Mutating a minibinder against a DUF503 domain-containing protein

The target was a DUF503 domain-containing protein from a Syntrophomonadaceae bacterium.

Target sequence: MFVAYGKAEIYLPYSQSLKDKRMLVKGVIDRLRKRFSISVAEIDCHELRQRSIIGFSLVSHQNRDLENFLHVIEETLYFYSDQMEITSFHYEINDVFTP

Starting binder sequence: GEEQRELLRQGLEALARFDFRLATRKLIQVFFLAIRYAGGEEYIAELLEAFARAVERAPPEQKEAAELRLAHVRRVVAFALRRIEEVREERRRQ

The predicted pose of the binder on its target:
Amino acid sequence: MFVAYGKAEIYLPYSQSLKDKRMLVKGVIDRLRKRFSISVAEIDCHELRQRSIIGFSLVSHQNRDLENFLHVIEETLYFYSDQMEITSFHYEINDVFTP
Amino acid sequence: GEEQRELLRQGLEALARFDFRLATRKLIQVFFLAIRYAGGEEYIAELLEAFARAVERAPPEQKEAAELRLAHVRRVVAFALRRIEEVREERRRQ
């Protein structure tokens, strides 16, 4: 079984309040949950008006499936590029429970 | 193709007005089409070059924000070019 986990660091230049930031980030997270069977949440920078760190994890029996999902997750984040800037995107894939 | 050429034109017009937000949206649209069709990286390259030139000429009040946006756009373009090549390689192996 392969597990992928990672995070995206985000800058929100047009956010003027914590409410603005949280609304946009919630929309992104809701979209990711709707399109994928993944665990996803804001994992840091909760009190920052213009920054967020979104964490995610997913599992598959094939490493290639995870690489494809990670590409689509990153593409989905880039869909919001007119409202936010992705400053980093990092992940790891580990083989776990190998017989 | 024709759709990517029109998006390029719209992106260049946005950059002429220092509308970096709209130009980013047009670049993203060109980028998704380029991945889907495994082609059109020349439109991405042209938009990126125009973006960089517009940032150099940006009004002082927009300069720092425009530079941060260009750094993001460069990451988007790098991702797009890698994905286009991966799609081409997959097609060659069939």

All structures and binding effects here were computed, not measured, and may be mistaken.

The first variant combined F32L, in the binder's second helix, with R69L, in its fourth. The starting design had no reliable placement on the target, so neither old residue had assignable contacts. By the model's reckoning, the variant was a weaker binder than the start. It also lacked a reliable placement, leaving no structural explanation.

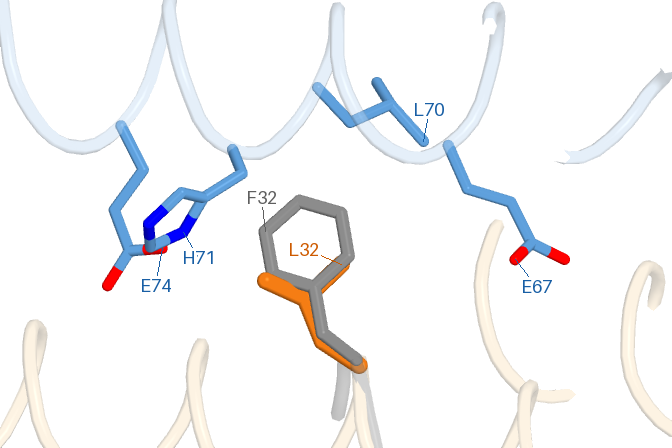
F32L near the target's Glu67, Leu70, His71 and Glu74, with the old side chain gray, the new one orange and target residues blue. In every panel, a dashed line is a polar contact in that particular model; the text follows the consensus of the predictions, so the two can differ.

R69A and R83E, both in the fourth helix, replaced two arginines whose partners were likewise undefined. With these mutations, the binder was predicted to bind worse than the starting design, still the current lead. No dependable pose emerged, and the two effects could not be separated.

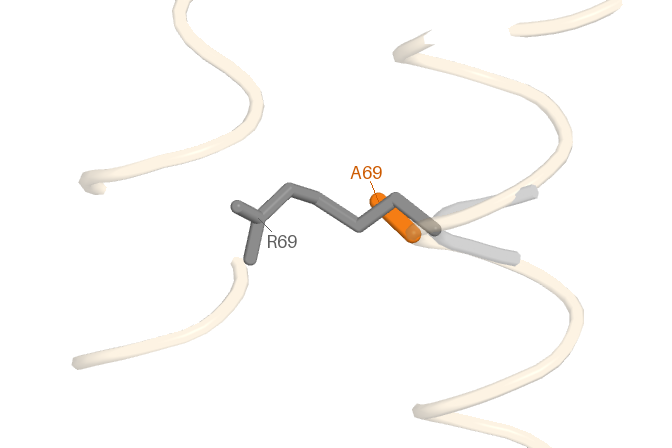
R69A, with no target residue near enough to be drawn.

Next came I28G in the second helix and E90A in the fourth, again with no known contacts to lose. Predicted binding improved, and both were carried forward. The complex now had a credible pose, with Gly28 grazing the target's Tyr78 and Ser81 and Ala90 making no consistent contact. Removing the branched isoleucine may have let the helix approach the target, though neither mutation was tested alone.

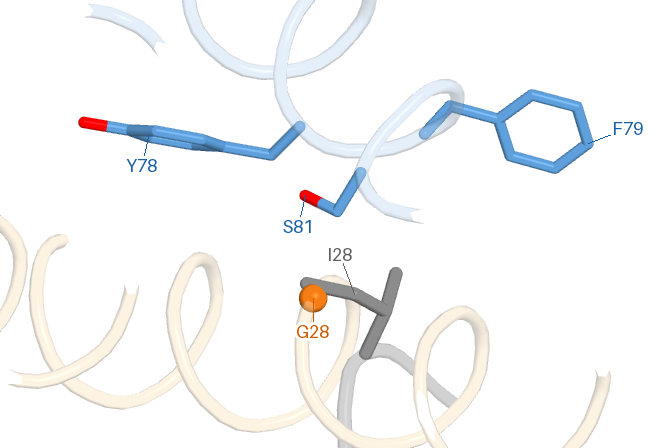
I28G beside the target's Tyr78, Phe79 and Ser81.

R75G removed a fourth-helix arginine that lay against the target's Glu85, a strand residue, and formed a salt bridge with it. This yielded a binder expected to grip less firmly than the current lead. The pose became uncertain, probably because the charge pair was gone, although glycine can also destabilize a helix.

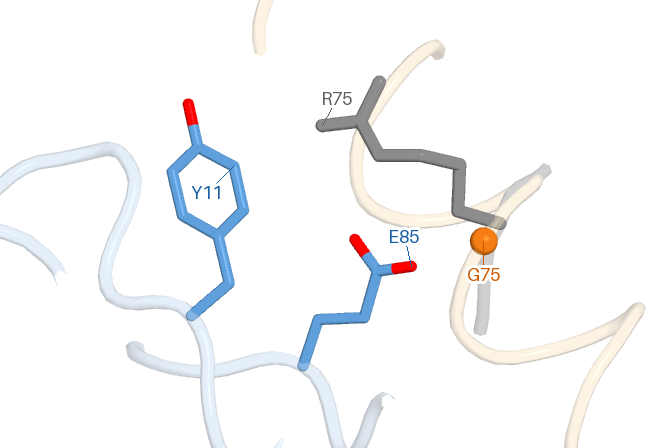
R75G with the target's Tyr11 and Glu85.

R83L replaced the arginine two turns further along, which formed a salt bridge with Glu74 on the target's helix. The model judged this variant a far weaker binder than the current lead. It could no longer be placed with confidence. Leucine suits a helix but cannot pair with a carboxylate, suggesting that this salt bridge helped anchor the binder.

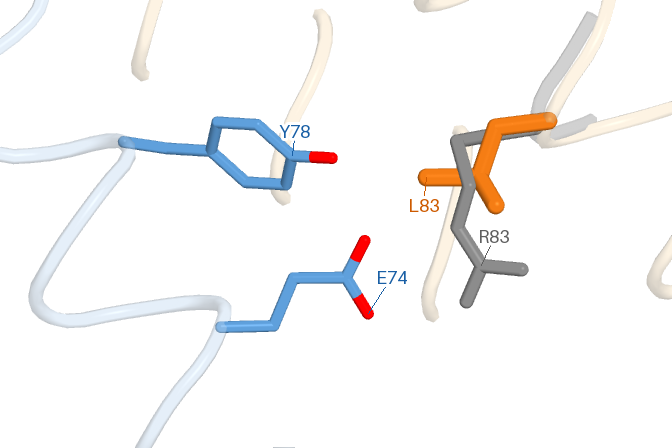
R83L overlaid on the earlier pose, with the target's Glu74 and Tyr78.

R36Q changed a second-helix residue with no regular partner, while R75Y replaced the arginine paired with the target's Glu85. Together they were predicted to make binding much worse. The pose was again lost. Losing the Glu85 salt bridge would fit the R75G result, but R36Q may have contributed.

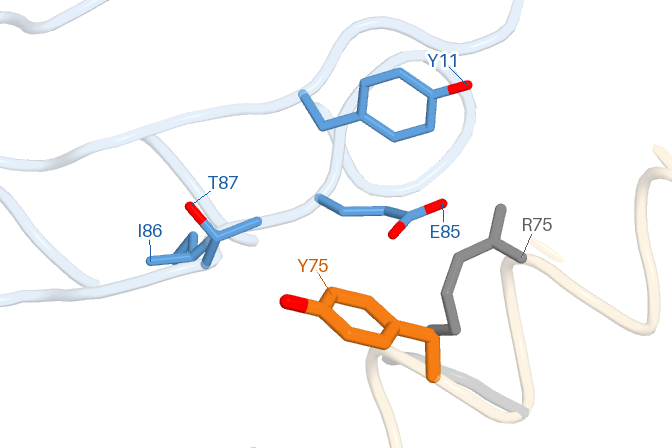
R75Y overlaid on the earlier pose, with the target's Tyr11, Glu85, Ile86 and Thr87.

F31A trimmed a second-helix phenylalanine that rested on the target's Tyr78. Computed binding improved greatly, and this variant became the current lead. Ala31 still touched Tyr78, and the binder's neighboring Phe32 gained contact with the target's Glu74. The ring had probably been too bulky, with a methyl group letting the two helices settle together.

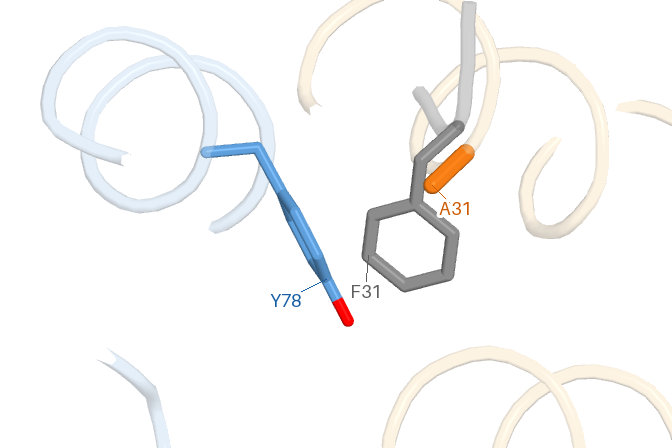
F31A against the target's Tyr78.

R69Y was paired with R75Q. The binder's Arg69 had lain against Tyr14 in a target loop, hydrogen bonding to it and to the backbone of Asp82, while Arg75 held the Glu85 salt bridge. The pair gave a far looser predicted grip than the current lead. Tyr69 still touched Tyr14 and Gln75 still touched Glu85, but both hydrogen bonds and the salt bridge disappeared. The binder's Leu68 and Val76 also lost contact with Tyr14 and Glu85, respectively. Packing alone apparently could not replace the arginines' polar interactions.

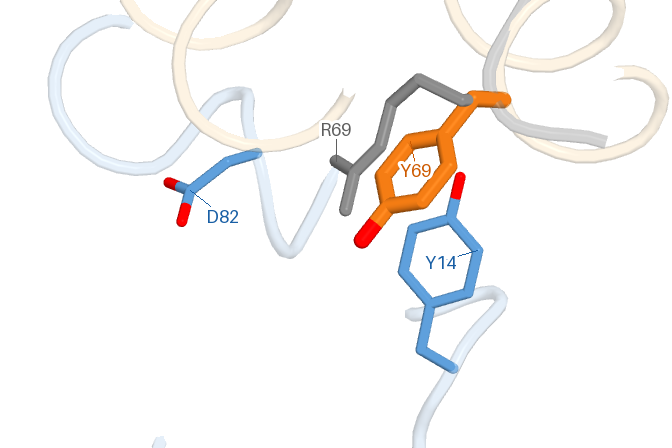
R69Y with the target's Tyr14 and Asp82.

I35V and F79Y came together. In the binder, Ile35 had packed against the target's Glu74 and Tyr78, and Phe79 against the strand residues Ile86, Thr87 and Ser88. By the model's estimate, this was a much weaker binder than the current lead. Val35 only brushed Tyr78, Tyr79 kept Ile86 but traded the other two for Tyr78, and the binder's Val76 lost Glu85. Either the shorter valine or the added hydroxyl could have spoiled the fit.

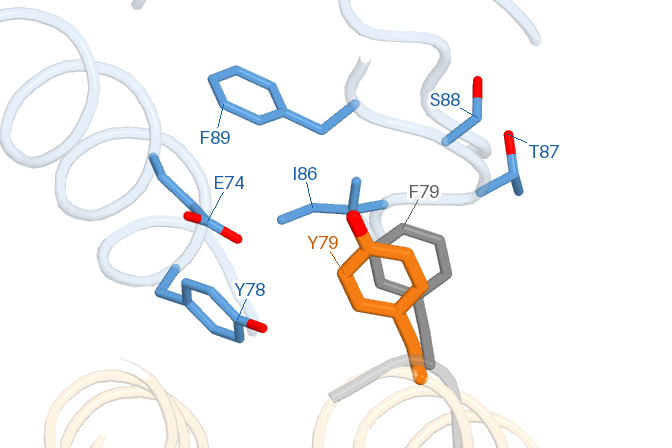
F79Y among the target's Glu74, Tyr78, Ile86, Thr87, Ser88 and Phe89.

F32Y added a hydroxyl to the binder ring lying along the target's His71, Glu74, Glu75 and Tyr78. With this mutation the binder was expected to bind better, and it was kept. Tyr32 still packed against the last three and now hydrogen bonded to the backbone of His71. Tyrosine seemed to suit this partly polar helix face by adding a polar attachment without giving up the ring.

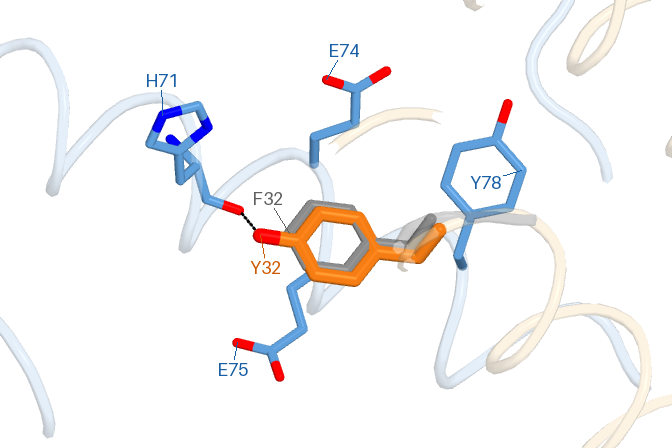
F32Y along the target's His71, Glu74, Glu75 and Tyr78.

I35K put a lysine in place of the isoleucine touching the target's Glu74 and Tyr78. Predicted binding fell sharply relative to the current lead. Lys35 formed a salt bridge with Glu74 but no longer touched Tyr78. The binder's Ala80 lost that tyrosine too, although Phe79 picked it up. Nonpolar packing on Tyr78 was probably worth more than another charge pair with a glutamate that the binder's Arg83 could already serve.

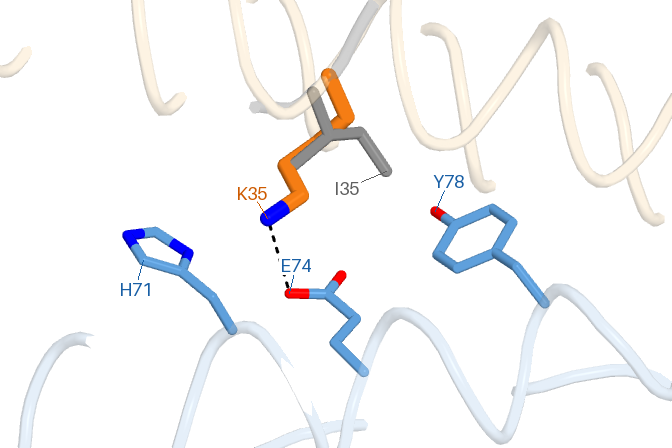
I35K with the target's His71, Glu74 and Tyr78.

K26F changed a second-helix lysine with no persistent target contact, and L68K a fourth-helix leucine that only skimmed the target's Tyr14. They yielded a binder modelled to grip more firmly than the current lead, and both were carried forward. Phe26 stayed out of the interface, whereas Lys68 lay against Tyr14 and hydrogen bonded to the backbone of the target's Pro13. Lysine's long stem and terminal amine plausibly suited that loop, but an indirect effect of K26F could not be excluded.

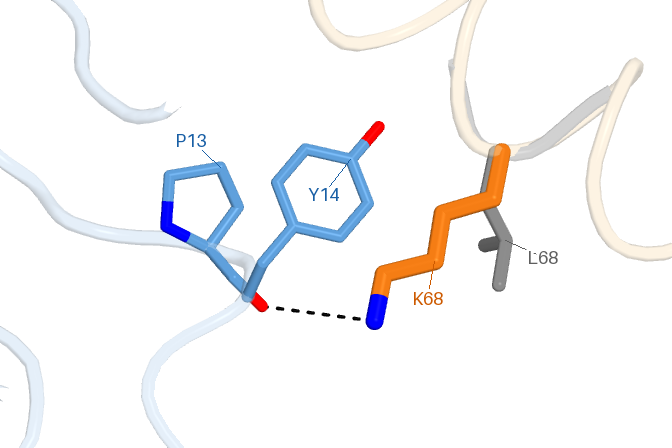
L68K beside the target's Pro13 and Tyr14.

R21V and R25M replaced two second-helix arginines that touched Asp82 in a target loop, Arg21 through a salt bridge. The model rated the variant a far weaker binder than the current lead. Neither new residue held on to the target, and the pose shifted. Nonpolar side chains offer an aspartate little, so this end of the helix probably lost its tether.

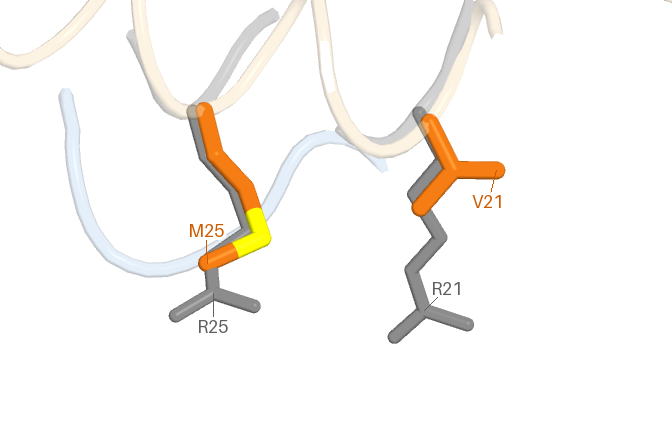
R21V and R25M, with no target residue near enough to be drawn.

F79L exchanged the binder ring resting on the target's Ile86, Thr87 and Ser88 for a smaller hydrophobic group. The binder was predicted to bind about equally well, and the current lead was retained. Leu79 touched only Thr87, while the binder's Thr24 and Ala80 lost the target's Ser81 and Tyr78, respectively. The contacts did not explain why these losses cost so little.

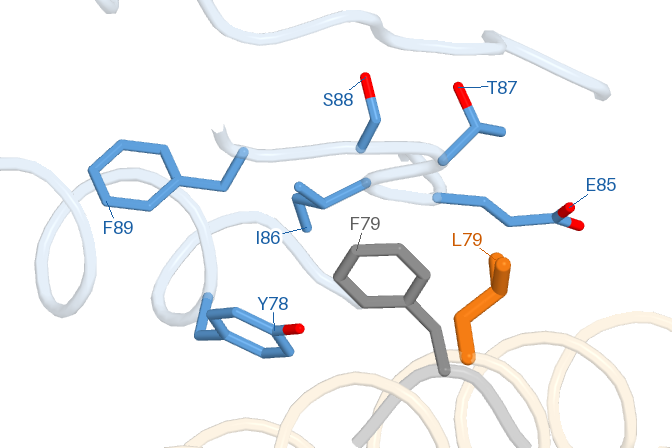
F79L with the target's Tyr78 and its strand from Glu85 to Phe89.

Y32H replaced the tyrosine that bonded to the target's His71 backbone and packed on Glu74, Glu75 and Tyr78. Computed binding was reduced compared with the current lead. His32 preserved the hydrogen bond and touched Glu75 and Tyr78, but missed Glu74, and the binder's Arg36 lost a contact with His71. Read alongside F32Y, this suggested that the position benefited from both the hydrogen bond and the larger ring.

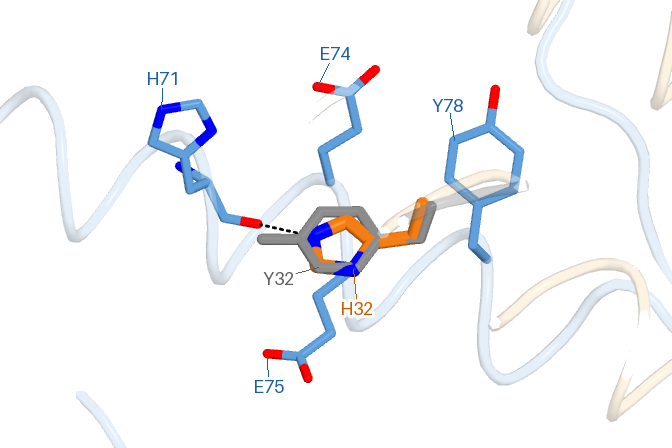
Y32H along the target's His71, Glu74, Glu75 and Tyr78.

G28I restored isoleucine where the binder's glycine grazed the target's Tyr78 and Ser81, and R75H replaced the arginine paired with Glu85. The result was expected to grip far less firmly than the current lead. No trustworthy pose remained. Renewed crowding and the loss of the salt bridge would each fit earlier variants, so neither mutation could be singled out.

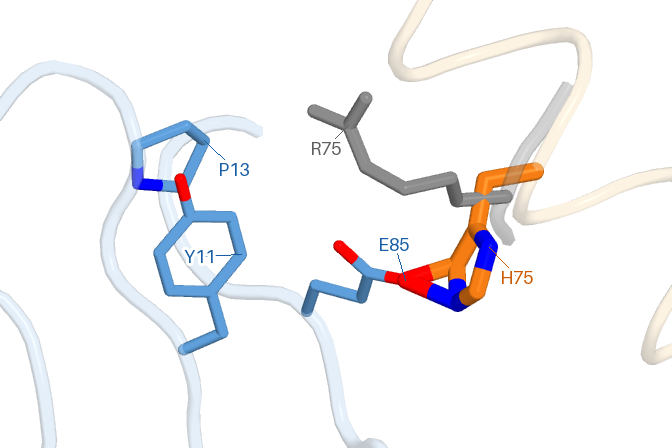
R75H with the target's Tyr11, Pro13 and Glu85.

The best design overall was the variant that introduced K26F and L68K, which also carried I28G, F31A, F32Y and E90A. It had a confidently modelled interface and was predicted to bind far better than the start.

Final binder sequence: GEEQRELLRQGLEALARFDFRLATRFLGQVAYLAIRYAGGEEYIAELLEAFARAVERAPPEQKEAAEKRLAHVRRVVAFALRRIEEVREARRRQ

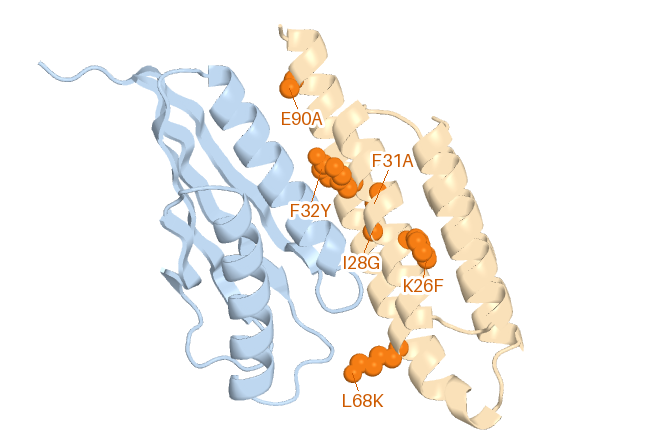
The final complex, with the target pale blue, the binder pale orange and the side chains that differ from the start as orange spheres.

Against this target, the predictions favor close packing around its Tyr78, bordered by positive charges facing its acidic residues. On the binder's second helix, that means alanine at 31 and probably glycine at 28, a tyrosine at 32 that both packs and reaches the His71 backbone, and isoleucine at 35. The favored charge pairs join the binder's Arg21, Arg75 and Arg83 to the target's Asp82, Glu85 and Glu74, respectively, with Arg25 also touching Asp82.

At the target's Pro13 and Tyr14, long hydrogen-bond donors such as the binder's Lys68 and Arg69 appear preferred. The binder's His72, never mutated, spanned that loop and the target's Ser81, Met84 and Glu85. Binder position 79 accepted either phenylalanine or leucine against the target's strand. The predictions argue against bulk at 31, a smaller ring at 32, lysine at 35 even with its added salt bridge, and neutral replacements for the arginines that hold the target's carboxylates.